Designing a minibinder against a DUF2007 domain-containing protein

The target is a DUF2007 domain-containing protein from a Deltaproteobacteria bacterium.

Target sequence: MFETLEGVYATGDLFAIEVAKGVLESNGVFARIKEAGASPYPVSVVTGLADRILLTYPESAKRARELLRLAEEDGVLSGGSLLEG

Starting binder sequence: QKSYEKREAFREIFEKILELKKAIEEGDLEAIEEMEELQEEAEELMEKYNDKEARAIYREFKRLFREIEELYKEKQ

Co-folded model of the target and the binder:
């Protein structure tokens, strides 16, 4: 049985998504970055548009969101939005 | 305080890594000369903060450096 991955964080900030991925992986949580879609032009990151989604397993999503929320409170992560499942 | 300082220090290096990648993609192959210094700066930051997040960010930077090296080889 295959599980659908669940989105936990969205951002248009390329650094933020790498930091978020690092936070999850450093705590033993699976993370995969999904790009929102292909563009015929170079990717343009617009503040407020989320073209990158951080995914994890559904059974890990609650813990992932907690870890990312704590990272935001600590100041190491900023520039994106937590996604509710 | 330390988390903000840490994040911004790594972001500064990240921005330079992306500029290097773009330069190589556009055919400015002399830009590769900057890579050793960036690698040293990234390693120094990882050693300075030396926590789970710093090591994880540094691992992602190493992946990016490897990607740039492969791109450089393709365009030589």

All structures and outcomes described here are computed predictions, and none comes from an experiment.

Design 1. Problem: How does F14Y, in binder helix 1, compare with the starting design? Solution: It underperforms in silico, so the start remains the running best. Binder F14 rests against target L14, F15 and E18, and with tyrosine the model cannot place the binder reliably. The added hydroxyl may fit poorly in this largely greasy patch.

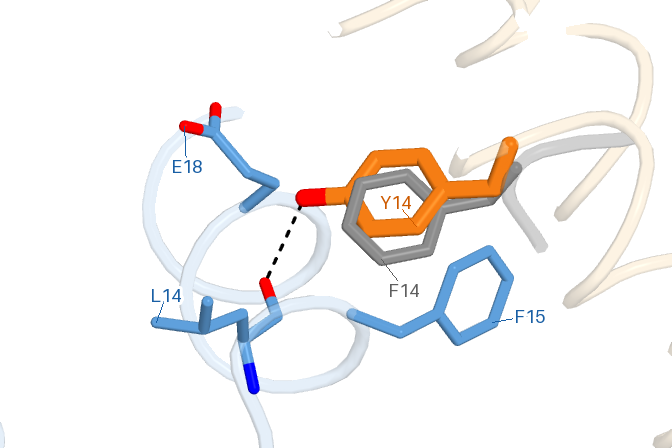
F14Y beside target L14, F15 and E18, with the old side chain gray, the new one orange and target residues blue. Dashes in these pictures mark polar contacts in a single prediction; the text counts only contacts that most of the models share.

Design 2. Problem: What does E15Y+E60I, in binder helices 1 and 3, do? Solution: The pair outperforms in silico and becomes the running best. Binder E15 had no stable partner, whereas Y15 hydrogen-bonds to target D13 and the backbone of target L14. Binder E60 formed a salt bridge with target K21 but sat near the like charges of target E18 and E25. I60 lies against that E18 instead. New hydrogen bonds and reduced repulsion may both help, but their shares cannot be separated.

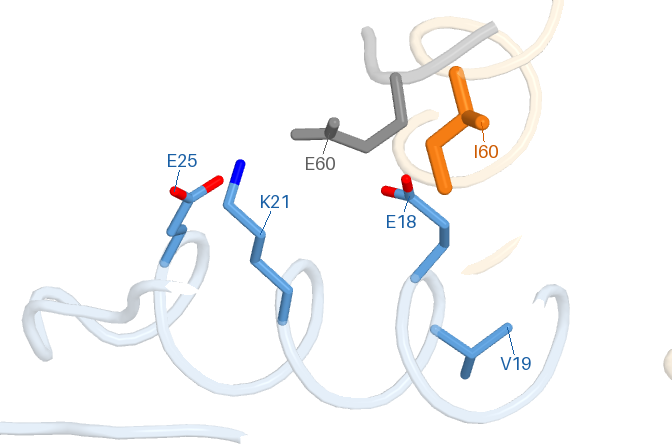
E60I beside target E18, V19, K21 and E25.

Design 3. Problem: What follows from S3K, near the start of binder helix 1? Solution: It ties with the running best in silico and is not kept. Serine touches target G75, while lysine leans on target D74, a trade that appears to matter little.

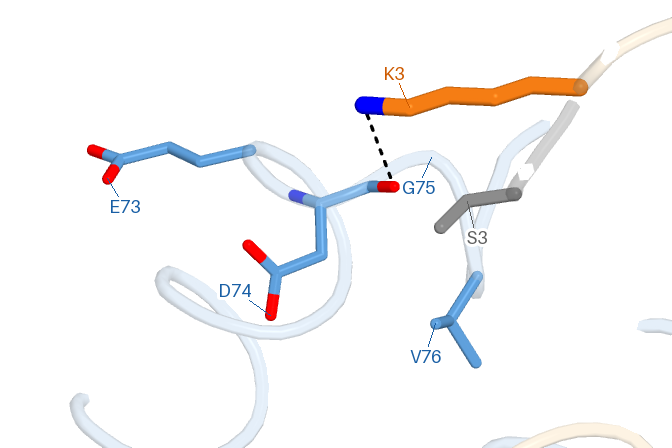
S3K beside target E73, D74, G75 and V76.

Design 4. Problem: How does R7E, in binder helix 1, fare? Solution: It underperforms in silico and is dropped. Binder R7 lies along target F15, V76 and S78, hydrogen-bonding to the backbone of the last two and to the S78 side chain. With glutamate, the docking becomes uncertain, perhaps because this shorter, acidic residue cannot donate those bonds.

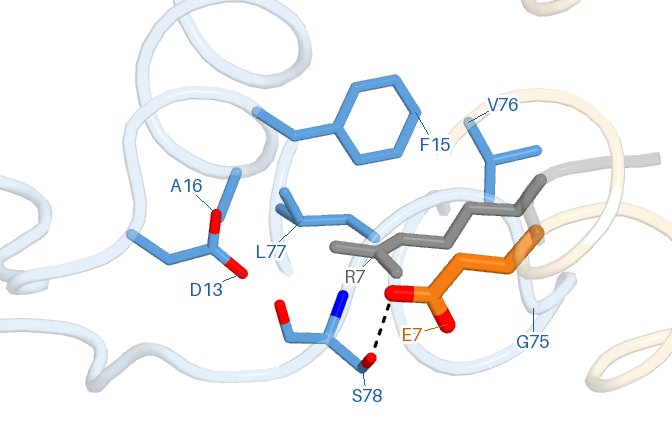
R7E beside target D13, F15, A16 and the stretch from G75 to S78.

Design 5. Problem: What is the effect of R63M, in binder helix 3? Solution: The design underperforms in silico and is set aside. Binder R63 forms a salt bridge with target E18. Methionine is also long but has no charge, and no dependable complex emerges, which suggests that the charge pairing matters.

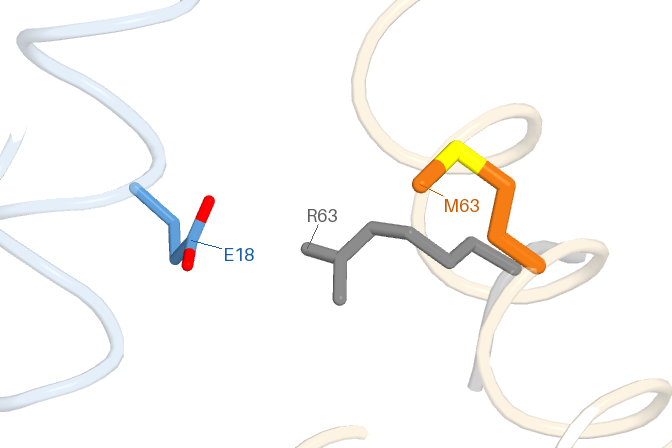
R63M beside target E18.

Design 6. Problem: What happens with A56L, in binder helix 3? Solution: It outperforms in silico by a wide margin and is the new running best. In the previous best, binder A56 makes no consistent contact, while leucine reaches target G22 and V23. Glycine has no side chain, so it probably leaves a hollow on the target helix that leucine can fill.

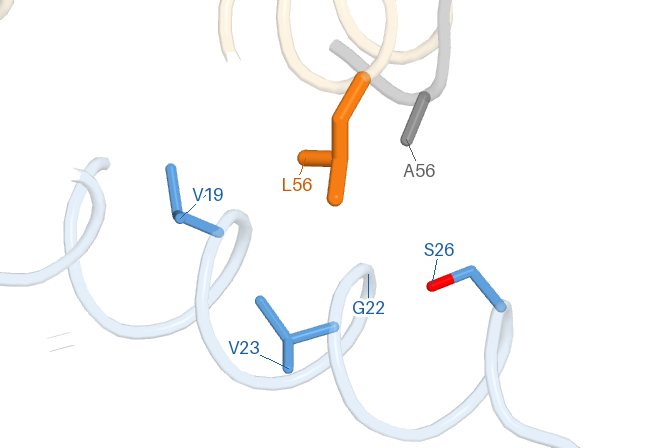
A56L beside target V19, G22, V23 and S26.

Design 7. Problem: How does F14N+Y15L, in binder helix 1, compare? Solution: It underperforms severely in silico and is discarded. The pair removes both the ring lying on target L14, F15 and E18 and the tyrosine bonded to target D13 and L14. The binder's placement becomes unreliable, and either loss could be responsible.

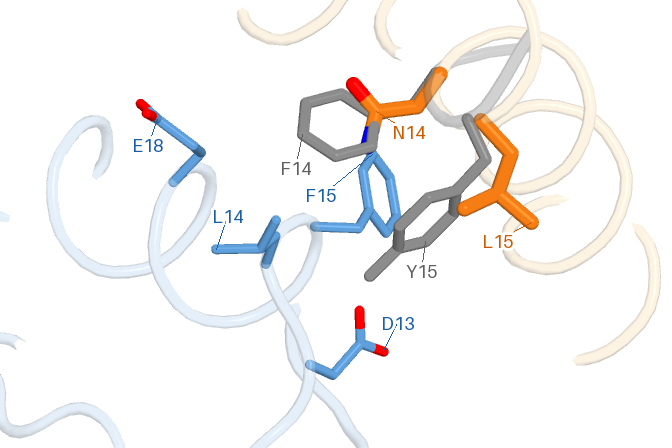
F14N+Y15L, laid onto the earlier design's pose, beside target D13, L14, F15 and E18.

Design 8. Problem: What does F14I do in binder helix 1? Solution: In silico it underperforms heavily and is not kept. Isoleucine is hydrophobic too, yet the model finds no convincing arrangement to replace the contacts with target L14, F15 and E18. Taken with F14Y, this suggests that the site favors a flat ring without a polar tip.

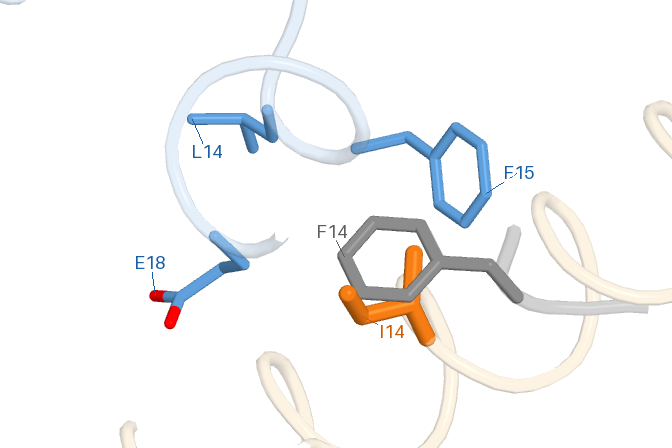
F14I beside target L14, F15 and E18.

Design 9. Problem: How does Y15W, in binder helix 1, fare? Solution: It underperforms by a large margin in silico and is dropped. Tryptophan touches target L14 but makes neither of tyrosine's hydrogen bonds, to target D13 and the L14 backbone. Binder F10 also loses target F15, although binder R7 gains a hydrogen bond to target S78. Tyrosine's hydroxyl seems more useful here than a larger ring.

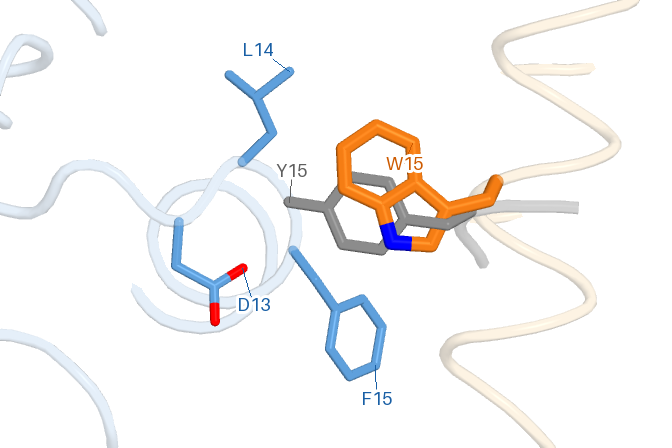
Y15W beside target D13, L14 and F15.

Design 10. Problem: What follows from S3N, in binder helix 1? Solution: The result is about level in silico, and serine stays. Asparagine keeps the contact with target G75 and adds a hydrogen bond to the backbone of target D74. At this probably exposed edge, such a bond may do little more than replace one to water.

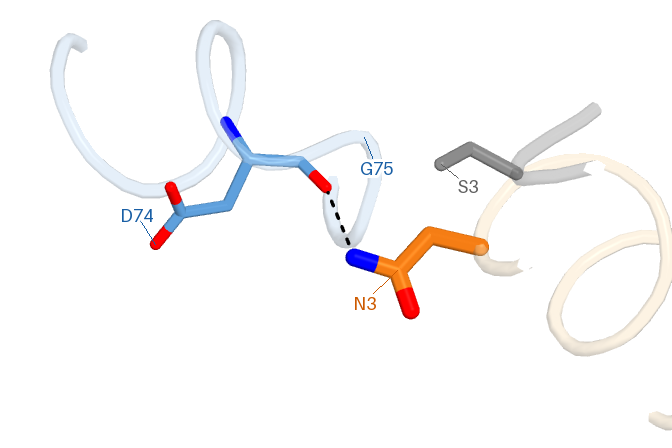
S3N beside target D74 and G75.

Design 11. Problem: What is the effect of I57V+I60Q, in binder helix 3? Solution: The pair underperforms sharply in silico and is set aside. Binder V57 still touches target F15, and binder Q60 replaces isoleucine's packing against target E18 with a hydrogen bond, also meeting target G22. Binder L56 and F61 gain contacts with target V19 and F15, respectively, but binder Y15 loses its hydrogen bonds and binder R7 leaves target S78. The cost may lie in those helix 1 losses, though neither mutation can be singled out.

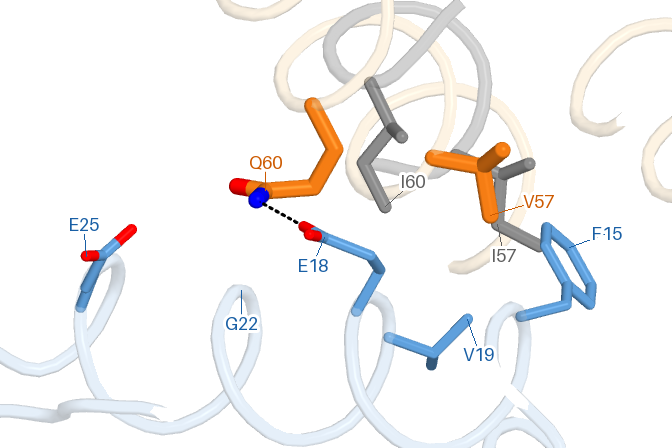
I57V+I60Q beside target F15, E18, V19, G22 and E25.

Design 12. Problem: How does I60V, in binder helix 3, compare? Solution: It underperforms in silico, so isoleucine stays. Valine still meets target E18, but contacts shift elsewhere. Binder R7 moves from target S78 to F15, and binder F61 gains that F15 while binder F10 loses it. Binder Y15 gives up its bond to target D13, and binder R63 nears the like charge of target K21. The shorter side chain may let the binder settle less favorably.

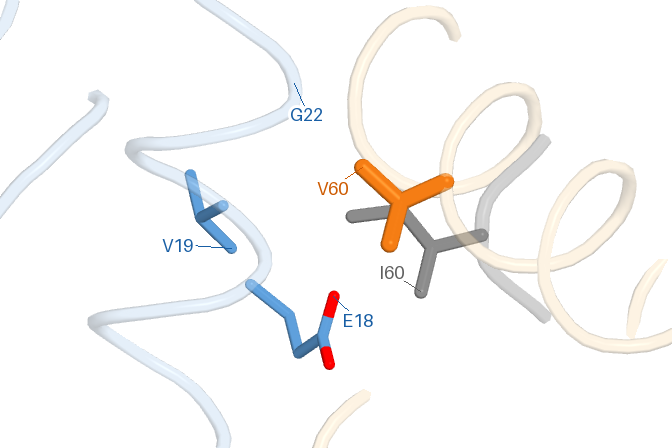
I60V beside target E18, V19 and G22.

Design 13. Problem: What happens with F10P, in binder helix 1? Solution: This design underperforms in silico and is discarded. Both residues touch target F15, so the contacts do not explain the result. Proline lacks the backbone NH that a helix uses for hydrogen bonding, and may strain helix 1.

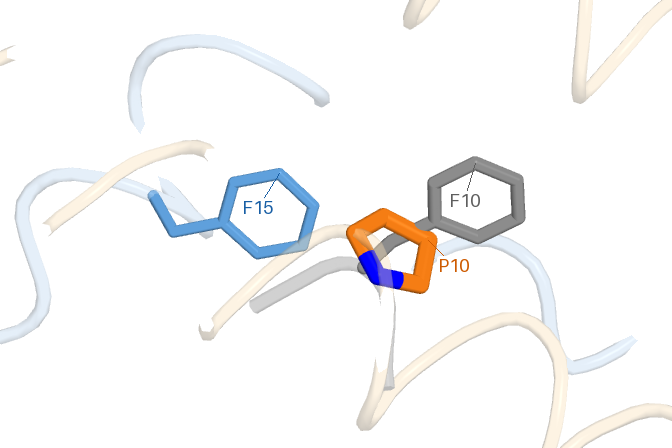
F10P beside target F15.

Design 14. Problem: What does L56Q+R63L, in binder helix 3, do? Solution: It underperforms greatly in silico and is not kept. Binder L56 sat against target G22 and V23, whereas glutamine only grazes target V23, S26 and N27. Binder L63 has no lasting partner in place of the salt bridge to target E18. Designs 5 and 6 suggest that both losses could contribute.

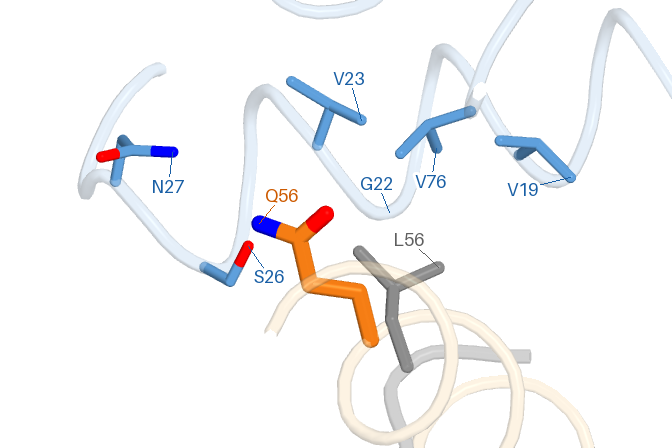
L56Q beside target V19, G22, V23, S26, N27 and V76.

Design 15. Problem: How does F10N+R11D, in binder helix 1, fare? Solution: In silico it underperforms by a wide margin and is dropped. Both original residues touch target F15, and binder R11 also forms a salt bridge with target D13. The variant has no trustworthy docked position. Lost packing and an acid placed near D13 are both plausible causes.

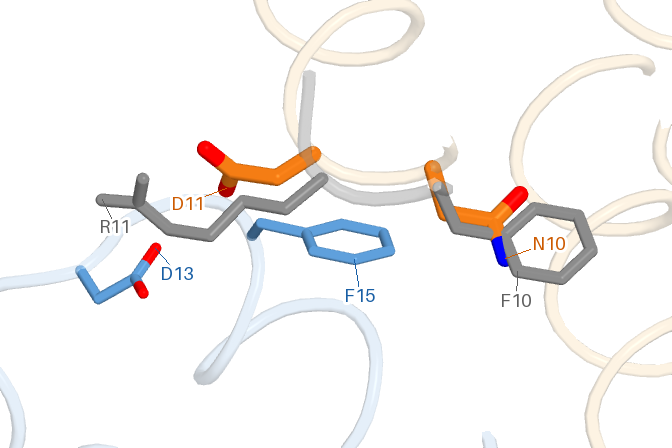
F10N+R11D beside target D13 and F15.

Design 16. Problem: What follows from R11E+I60F, in binder helices 1 and 3? Solution: The pair underperforms steeply in silico and is set aside. The model no longer settles on how the two proteins meet. Binder E11 could repel target D13, the arginine's former partner, and binder F60 could be too bulky where isoleucine met target E18. This design cannot separate the two.

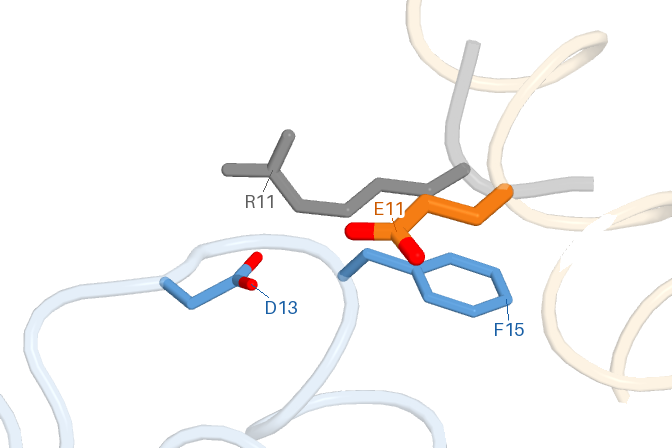
R11E beside target D13 and F15.

Design 17. Problem: What is the effect of R7N+L18A, in binder helix 1? Solution: It underperforms in silico and is discarded. Binder R7 touched target S78, while asparagine hydrogen-bonds to the backbone of target V76, and binder R11 picks up a bond to S78. Binder L18 rested on target L14, which alanine no longer holds. The new bonds apparently do not repay the lost packing, though neither mutation is tested alone.

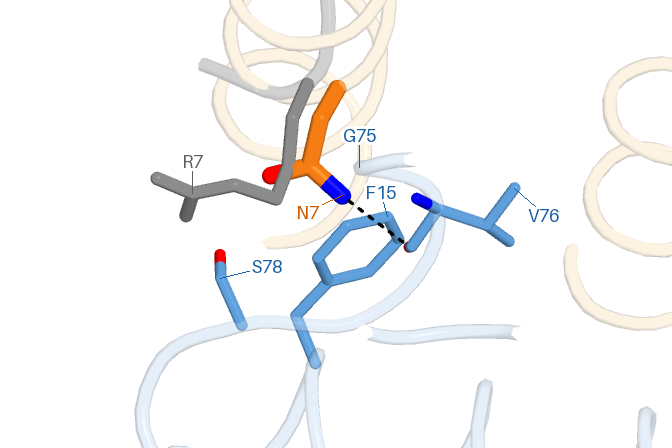
R7N beside target F15, G75, V76 and S78.

Design 18. Problem: How does R11F, in binder helix 1, compare? Solution: It underperforms severely in silico, so arginine stays. Binder R11 both pairs with target D13 and lies against target F15. Phenylalanine cannot supply the charge, and the predicted placement becomes doubtful. This single mutation shows that R11 matters in the model, probably through its salt bridge.

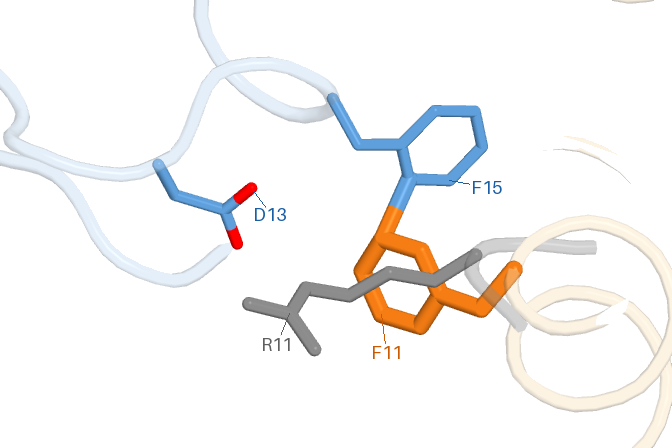
R11F beside target D13 and F15.

Design 19. Problem: What happens with I57Y, in binder helix 3? Solution: It outperforms in silico and becomes the running best. Isoleucine touched only target F15, whereas tyrosine spans target F15, V19 and V76 and hydrogen-bonds to the V76 backbone. Binder L56 also gains target V19, while binder F10 loses target F15. The ring likely fills the space between the target's helix and loop, with its hydroxyl anchoring it to the loop.

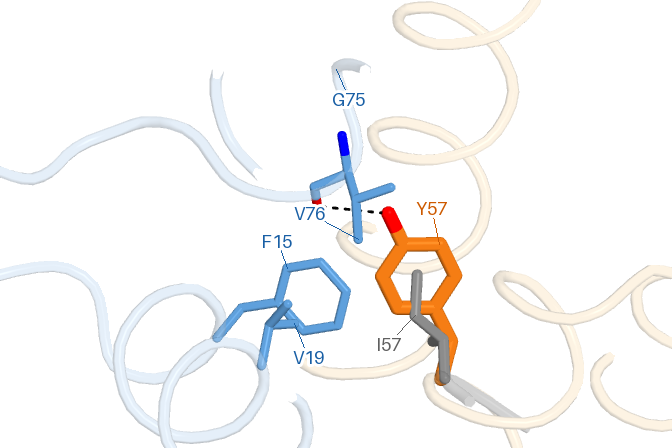
I57Y beside target F15, V19, G75 and V76.

Design 19 is the best overall. It carries E15Y+A56L+I57Y+E60I, has a confidently predicted interface, and far outperforms the start in silico.

Final binder sequence: QKSYEKREAFREIFYKILELKKAIEEGDLEAIEEMEELQEEAEELMEKYNDKEARLYYRIFKRLFREIEELYKEKQ

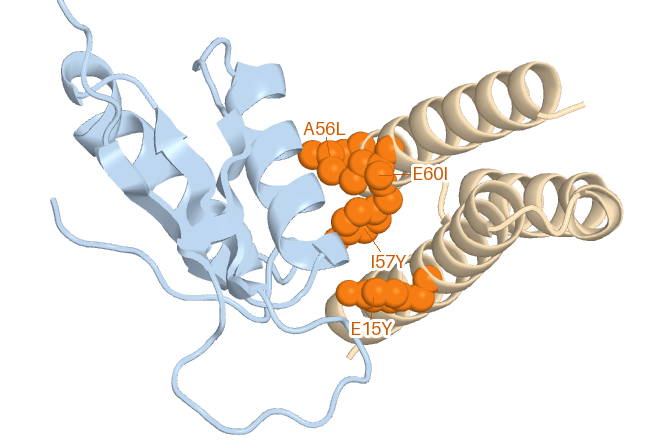
The whole final complex, with the target pale blue, the binder pale orange and side chains that differ from the start as orange spheres.

The predictions favor a binder that covers the target helix from L14 to V23 with well-fitted, mostly hydrophobic side chains. On binder helix 1, that means phenylalanine at 14, against target L14, F15 and E18, and probably leucine at 18. On helix 3, it means leucine at 56 near target V19 and V23, tyrosine at 57 reaching target V76, and isoleucine at 60 over target E18 and V19.

Around that patch, the predictions favor specific polar partners: binder R11 for target D13, binder R63 for target E18, and binder Y15 to hydrogen-bond with target D13 and the L14 backbone. Binder R7 is favored beside the target loop around S78, while binder position 3 tolerates serine, lysine or asparagine.

The predictions disfavor acids facing the target's acidic residues or its S78 loop, uncharged replacements for the salt-bridging arginines, and proline within helix 1. Even similar-looking substitutions, such as F14Y, Y15W and I60V, underperform in silico, so the exact shape of a side chain appears to matter along with its chemistry.